This site on a HicA family toxin, from a type II toxin-antitoxin system of Gammaproteobacteria, mixes greasy and charged chemistry. A loop carrying a glutamate among aliphatic side chains lies beside a helical surface of leucines, isoleucines and lysines. The binder, an antibody Fv, must cover the hydrocarbon while accommodating the charges. All structures and outcomes come from computational prediction, and real binding may differ.

Target sequence: MSQHNKYLTKMRSNPHNWRIEQIESIAHQYQVTVRKTSGSHVIFSHPNLIELLSIPAHRPIKPIYVKKFVKLIELLQSIKNEHS

Starting design: VH: EVQLVESGGVVVQPGGSLRLSCAASGFDFSEYYMSWVRQAPGKGLEWVSLINEVEDETYYADSVKGRFTISRDNSKNSLYLQMSSLRAEDTALYYCASFHSYLDVTPPDVKDVWGKGTTVTVSS VL: DIQMTQSPSSLSASVGDRVTITCQASQVIVKLLNWYQQKPGKAPKLLIYDASKLKTGVPSRFSGSGSGTDFTFTISSLQPEDIATYYCQQRLAAPLTFGPGTKVDIK

In silico complex, binder last:
């Protein structure tokens, strides 16, 4: 958990020039389900959250989606911290 | 003007089927999760169903799972609820409503749009 | 499923009184909680989103606070037009559960 906060901090401070594969790798580490659609989008979801995040996979990944991804992970971290 | 208008509510027999429609105007319908919320006479609000912007995720209350189907047609700015195997407890005013994503990173404010509702009465 | 409770179920207060309504979730929902006002015969109206954020155009006498499982909605000075039923709703997970509502009346 804390060992991957470095990537989230980088994404938060500079949401440019990230690749979809990097986002997918971080998602896995936070137990976020990754699903690929037929339309070149990658879907990020978690069983504890109703809303999902759909990110167009083509380069460049728009900063808005990187920011949304960081918000998703930070929400999951907040849920875990309040349970512990 | 921002508006949601529901239609299709009627009196129907138990076991019957009915399709509700909701027409959106005055905002970009395709950007929003959309929901059905119902209210039985004299009772509180009950969430029924939710659909994402592109119709690839749908969610239902346990009380309606397997009997109701939410759908949308973004080219027609329309939301639908197909209801089947209707029961007396499905009697309610059905609202169509927009929901703002909690993943939105572009403040300041959320859009809160509700229709006036359409009444479904299930009675023998 | 996340259960939502509200207290009290109803109240009656004088114009100018401070009114407090509480809402409790059966699981942690962080701040993903909305407060709605519903007047008789009308659709619900969003007042407070994300536990504490005042929707644009809503009078400043309305406020919300809380995080986790315990949330509070306050009307700092009750006005006649505030006669309504107030609902909380969690938005973390399906089903998007509403609280049972709190009916607010004027004495």
């Amino acid at each position: 958990m804390s060992q991957h906060n470095k990537y989230l901090t980088k994404m938060r401070s500079n949401p440019h020039n990230w690749r979809i594969e990097q986002i997918e790798s971080i998602a896995h580490q936070y137990q976020v389900t990754v699903r690929k659609t037929s339309g070149s989008h990658v879907i990020f979801s978690h069983p504890n959250l109703i809303e999902l995040l759909s990110i167009p996979a083509h380069r460049p990944i728009k900063p808005i989606y990187v920011k949304k991804f960081v918000k998703l992970i930070e929400l999951l971290q907040s849920i875990k911290n309040e349970h512990s | 003007e921002v508006q949601l208008v529901e239609s299709g509510g009627v009196v129907v027999q138990p076991g019957g089927s009915l399709r509700l429609s909701c027409a959106a105007s005055g905002f970009d319908f395709s950007e929003y999760y959309m929901s059905w919320v119902r209210q039985a006479p004299g009772k509180g609000l009950e969430w029924v169903s939710l659909i994402n912007e592109v119709e690839d995720e749908t969610y239902y209350a346990d009380s309606v799972k397997g009997r109701f189907t939410i759908s949308r047609d973004n080219s027609k700015n329309s939301l639908y609820l197909q209801m089947s195997s209707l029961r007396a407890e499905d009697t309610a005013l059905y609202y169509c409503a927009s929901f703002h994503s909690y993943l939105d990173v572009t403040p300041p404010d959320v859009k809160d749009v509700w229709g006036k509702g359409t009444t479904v009465t299930v009675s023998s | 499923d996340i259960q939502m409770t509200q207290s009290p179920s109803s109240l009656s207060a004088s114009v100018g009184d401070r009114v407090t309504i509480t809402c409790q979730a059966s699981q942690v929902i962080v701040k993903l909680l909305n407060w709605y006002q519903q007047k008789p015969g009308k659709a619900p109206k969003l007042l407070i989103y994300d536990a504490s954020k005042l929707k644009t155009g809503v009078p400043s006498r309305f406020s919300g606070s809380g995080s986790g499982t315990d949330f509070t909605f306050t009307i700092s000075s009750l006005q006649p037009e505030d006669i309504a039923t107030y609902y909380c709703q969690q938005r973390l997970a399906a089903p998007l559960t509403f609280g049972p509502g709190t009916k607010v009346d004027i004495k």

Numbering runs sequentially along each chain. Antibody residues are marked VH or VL, and all others belong to the target. Each mutant is built on and compared with the template, the best design so far.

## Mutant 1

VH V105L with VL A94S is predicted to boost binding, and the mutant becomes the template. In CDR-H3, VH V105 lies against target I64, K67, K68 and K71, whereas leucine concentrates on K67 and K68. VL S94 sits closer to I50 than alanine does, and VH Y102 gains contact with K71. Neither substitution can be credited separately.

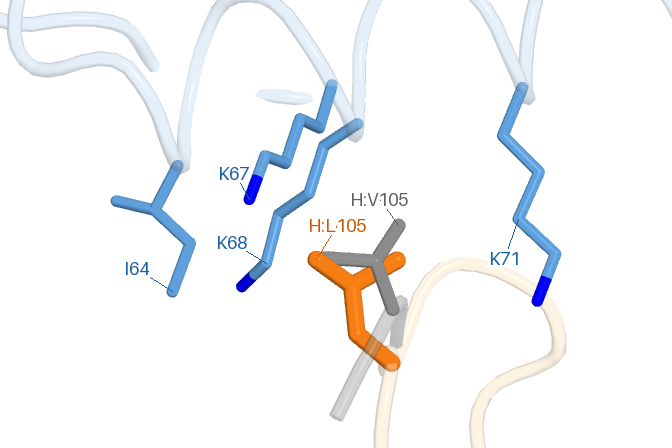
VH V105L beside target I64, K67, K68 and K71, with the old side chain gray, the new one orange and the target blue. Each close-up shows one of several predicted models, with close polar atoms joined by dashes; some don't hold up in repeat predictions, and the text doesn't count them.

## Mutant 2

With VH F99R and VH L105W, computed binding goes down. Arginine gives up the phenylalanine's contact with target E51 and forms no lasting salt bridge, despite its complementary charge. Tryptophan keeps K67 but loses K68, perhaps because its rigid ring fits poorly between the lysines.

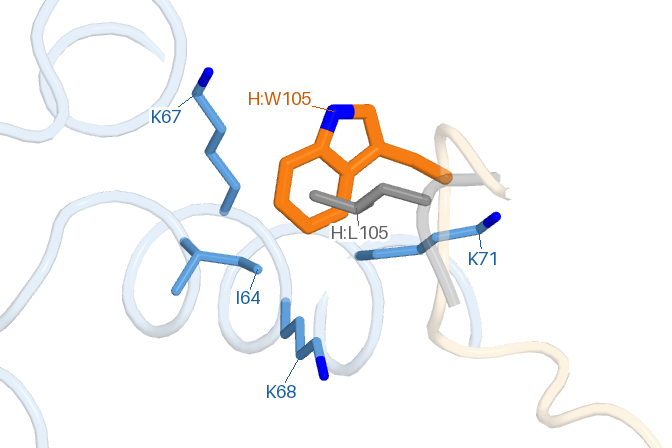
VH L105W beside target I64, K67, K68 and K71.

## Mutant 3

VL R91I scores below the template. Both side chains only graze target I50, so direct contacts explain little. Removing a positive charge near E51 may matter, as may the lost contact between VH F99 and E51.

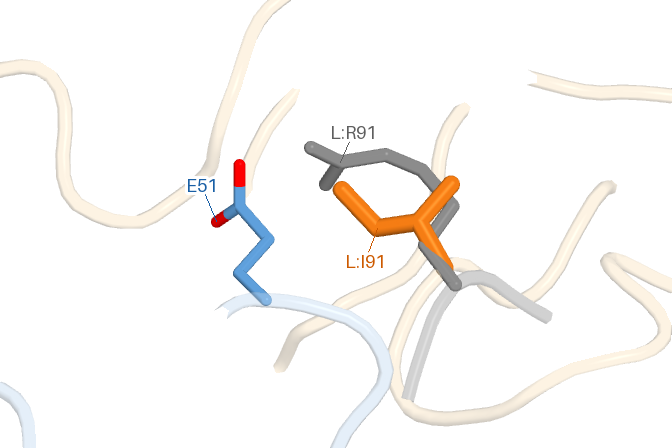
VL R91I beside target E51.

## Mutant 4

VL L32K is predicted to be harmful. Lysine in CDR-L1 still reaches target L75, but VL V30 loses that residue and VH Y102 loses K71. A charged group probably suits this hydrophobic patch less well than leucine.

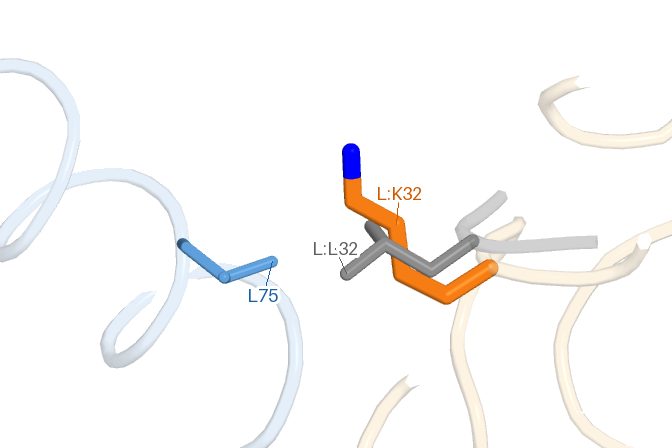
VL L32K beside target L75.

## Mutant 5

VH Y102A is predicted to diminish binding. The backbone hydrogen bonds to target E51 and K71 survive, but the ring's packing against K71 and L75 disappears. VL V30 and VL L92 also lose L75, suggesting that the ring helps organize a cluster spanning both chains.

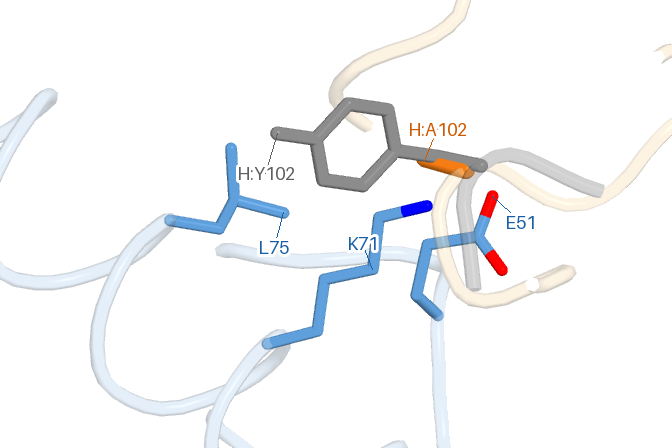
VH Y102A beside target E51, K71 and L75.

## Mutant 6

Together, VH E57T and VL R91I are predicted to be harmless, scoring about level with the template, which is retained. Threonine gives up the salt bridge to target R35 and most contact with L52, while VL I91 only brushes I50 and E51. Since VL R91I alone is unfavorable, the threonine may compensate, and this salt bridge appears dispensable.

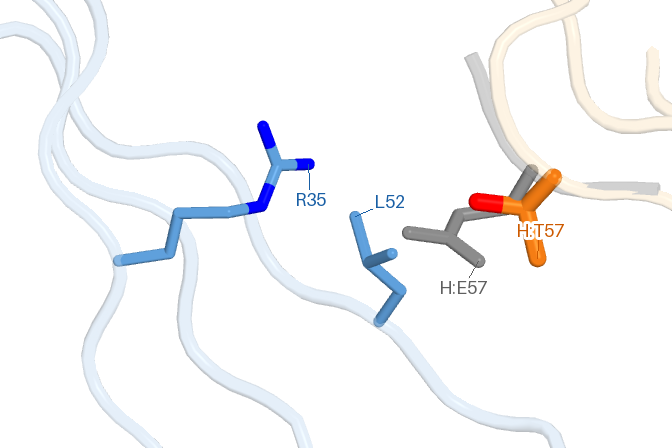
VH E57T beside target R35 and L52.

## Mutant 7

Computed binding goes down with VL L32T. The shorter, more polar threonine scarcely reaches target L75, and the hydrogen bond from VL S67 to E82 is lost. Reach seems to matter here alongside hydrophobicity.

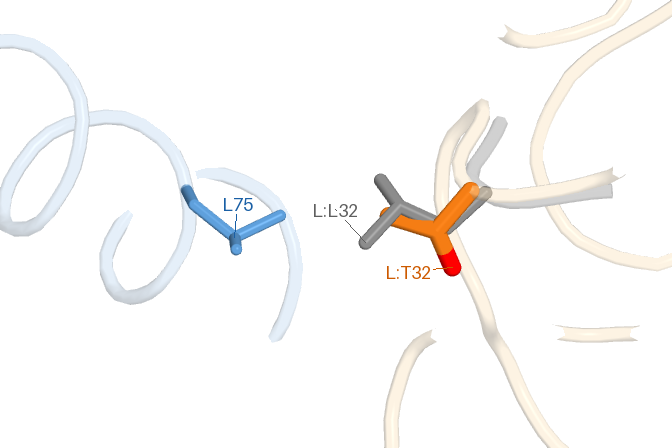
VL L32T beside target L75.

## Mutant 8

The CDR-L3 pair VL L92E and VL L96M scores below the template. Glutamate preserves the backbone hydrogen bond with target I50 but loses leucine's contacts with L49, L75 and I79. Methionine still covers I50. A carboxylate facing a hydrophobic cluster is the likelier cause, although the two are not separated.

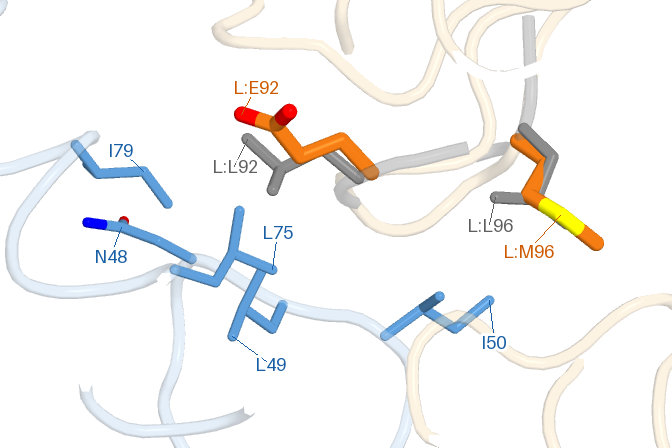
VL L92E and VL L96M beside target N48, L49, I50, L75 and I79.

## Mutant 9

VH Y102L with VL V28I is predicted to diminish binding. Leucine keeps the backbone hydrogen bonds but rests on target E51 instead of K71 and L75. Isoleucine meets E82 and H83 as valine does. A new salt bridge from VL R91 to E51 appears not to make up for the missing ring.

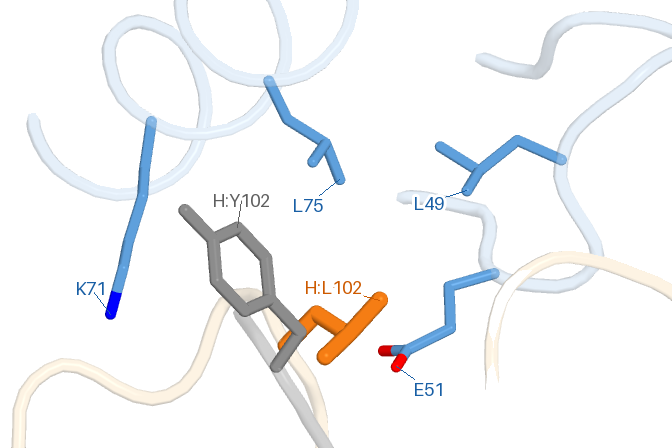
VH Y102L beside target L49, E51, K71 and L75.

## Mutant 10

Computed binding drops sharply with VL V30R and VL L32I. Valine spans target L75, S78 and I79, whereas arginine touches only S78, to which it hydrogen bonds. Isoleucine, branched nearer the backbone than leucine, makes only marginal contact with L75. The polar gain seems a poor trade for hydrophobic cover.

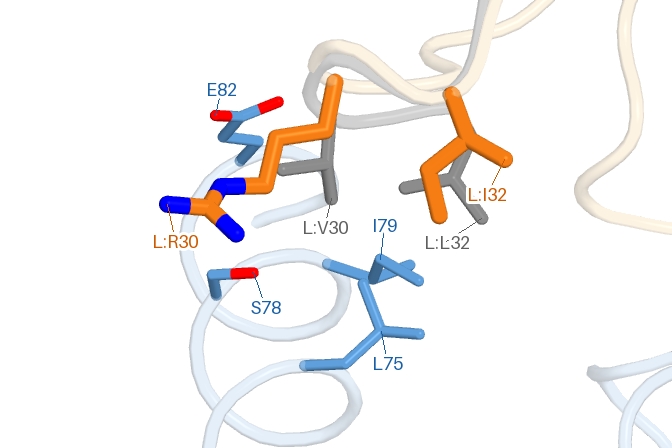
VL V30R and VL L32I beside target L75, S78, I79 and E82.

## Mutant 11

Combining VH Y59L and VH L103G is predicted to be harmful. VH L59 still lies against target I50 but has no hydroxyl to bond with its backbone. Glycine removes the side chain that covers K71 and L72 and may loosen CDR-H3. Either loss could be responsible.

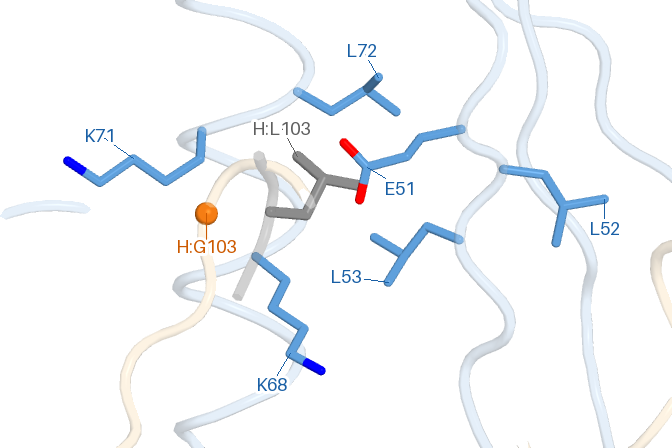
VH L103G beside target E51, L52, L53, K68, K71 and L72.

## Mutant 12

VH N52L makes computed binding go up and is carried forward. In CDR-H2, asparagine hardly touches target L52, while leucine settles against it, plausibly burying more hydrocarbon. Around E51, VH Y33 gains a hydrogen bond and VH Y102 and VH L103 gain packing, although VH Y59 loses its bond to the I50 backbone.

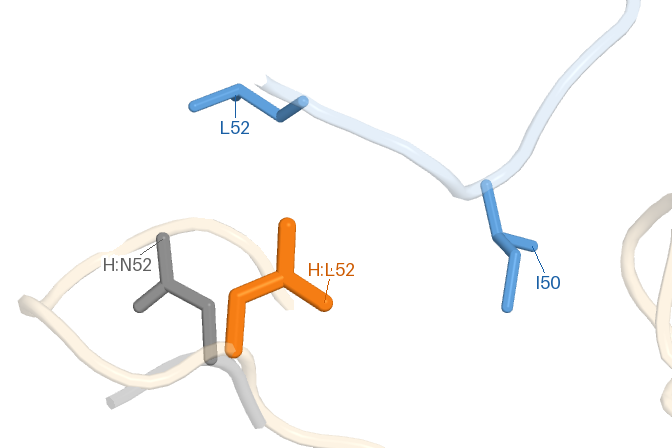
VH N52L beside target I50 and L52.

## Mutant 13

The reversions VH L52N and VH L105V score far below the new template. Asparagine withdraws from target L52, the VH Y33 bond to E51 is lost, and VH D104 loses a salt bridge with K68. Valine regains I64 and K71, so wider contact does not ensure better predicted binding.

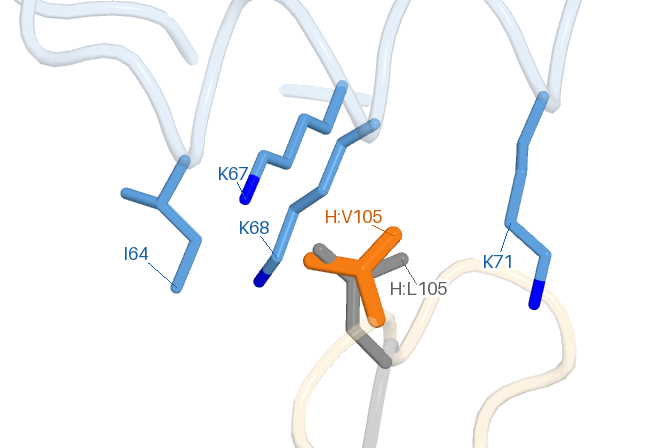
VH L105V beside target I64, K67, K68 and K71.

## Mutant 14

VL L32V with VL L96F is predicted to diminish binding greatly. Valine falls short of target L75, much like threonine and isoleucine. Phenylalanine maintains contact with I50, but its bulk might disturb nearby VL R91, whose salt bridge to E51 disappears.

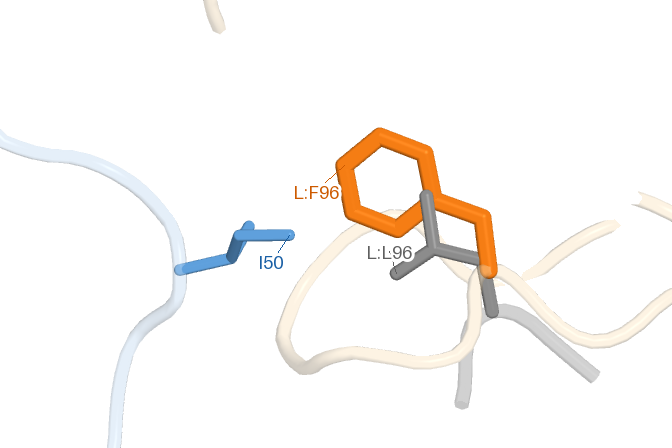
VL L96F beside target I50.

## Mutant 15

With VH L52N and VH S101N, computed binding goes down steeply. Packing on target L52 fades again, and the larger VH N101 fails to reproduce serine's hydrogen bond to E51. VH Y33 also loses its bond to E51. A new salt bridge from VH D56 to R35 does not rescue the mutant.

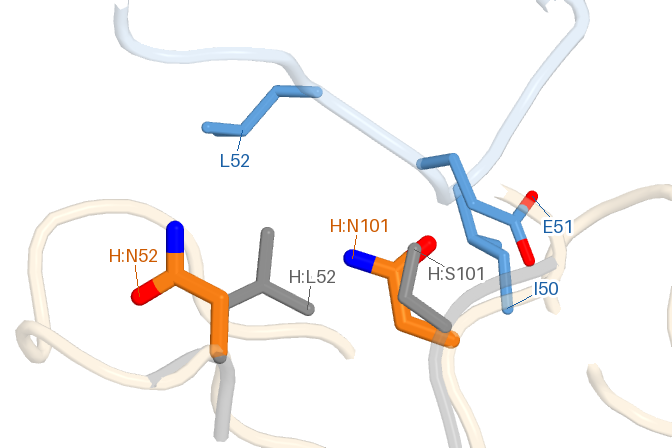
VH L52N and VH S101N beside target I50, E51 and L52.

## Mutant 16

VH S101A with VL S94P scores far below the template. Alanine lacks the hydroxyl that bonds to target E51, and the salt bridges from VL R91 to E51 and VH D104 to K68 vanish. Proline draws closer to I50 but may constrain CDR-L3. Both mutants lacking VH S101 fare poorly, though neither isolates it.

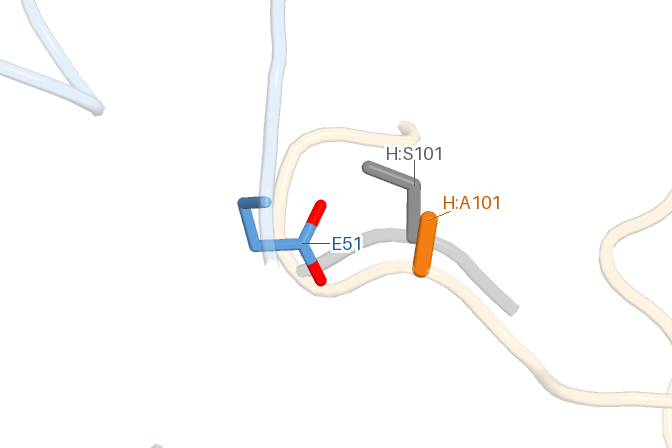
VH S101A beside target E51.

## Mutant 17

VH E53N with VH D56N is predicted to be helpful, and both are kept. Neither position touches the target consistently, before or after. VH V54 now meets target L52, and VH Y59 recovers its bond to the I50 backbone. Removing negative charges from the acidic CDR-H2 may ease internal repulsion and let the loop settle.

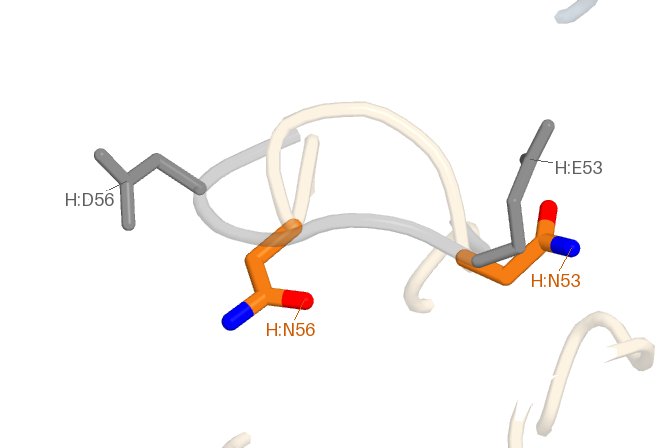
VH E53N and VH D56N, with no target residue close enough to be drawn.

## Final design and site preferences

Mutant 17 is the best overall and scores far above the starting design, with a confidently predicted interface. It carries VH N52L, E53N, D56N and V105L, together with VL A94S.

Final sequence: VH: EVQLVESGGVVVQPGGSLRLSCAASGFDFSEYYMSWVRQAPGKGLEWVSLILNVENETYYADSVKGRFTISRDNSKNSLYLQMSSLRAEDTALYYCASFHSYLDLTPPDVKDVWGKGTTVTVSS VL: DIQMTQSPSSLSASVGDRVTITCQASQVIVKLLNWYQQKPGKAPKLLIYDASKLKTGVPSRFSGSGSGTDFTFTISSLQPEDIATYYCQQRLASPLTFGPGTKVDIK

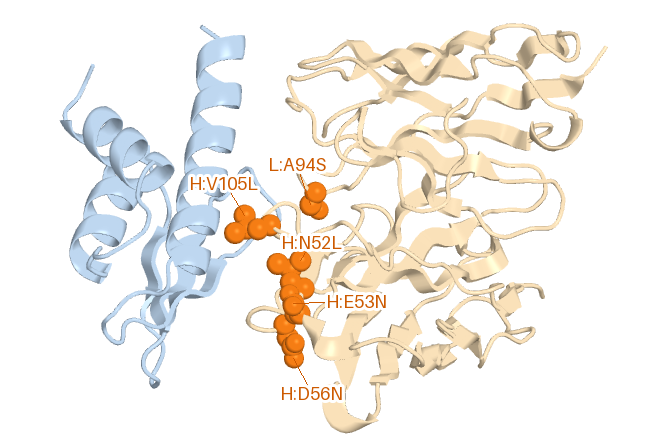
The whole final complex, with the target pale blue, the binder pale orange and side chains that differ from the start as orange spheres.

The predictions favor hydrophobic cover on both parts of the site. Around target L75 and I79, that means leucine at VL 32 and VL 92, valine at VL 30, and a ring at VH 102 that also reaches K71. On the loop, target L52 favors leucine at VH 52, while VH L50, VH Y59 and VL L96 enclose I50. VH L103 and VH L105 lie along the helical lysines, with VH D104 pairing with K68.

Target E51 appears to be the polar anchor, served by the hydroxyls of VH Y33 and VH S101, the charge of VL R91 and the backbone of VH Y102. Pairing with R35, supplied in the final design by VH E55, seems less important. The predictions argue against charged or shorter side chains facing L75, loss of the hydrogen bond donors around E51, and surplus acidic residues in CDR-H2.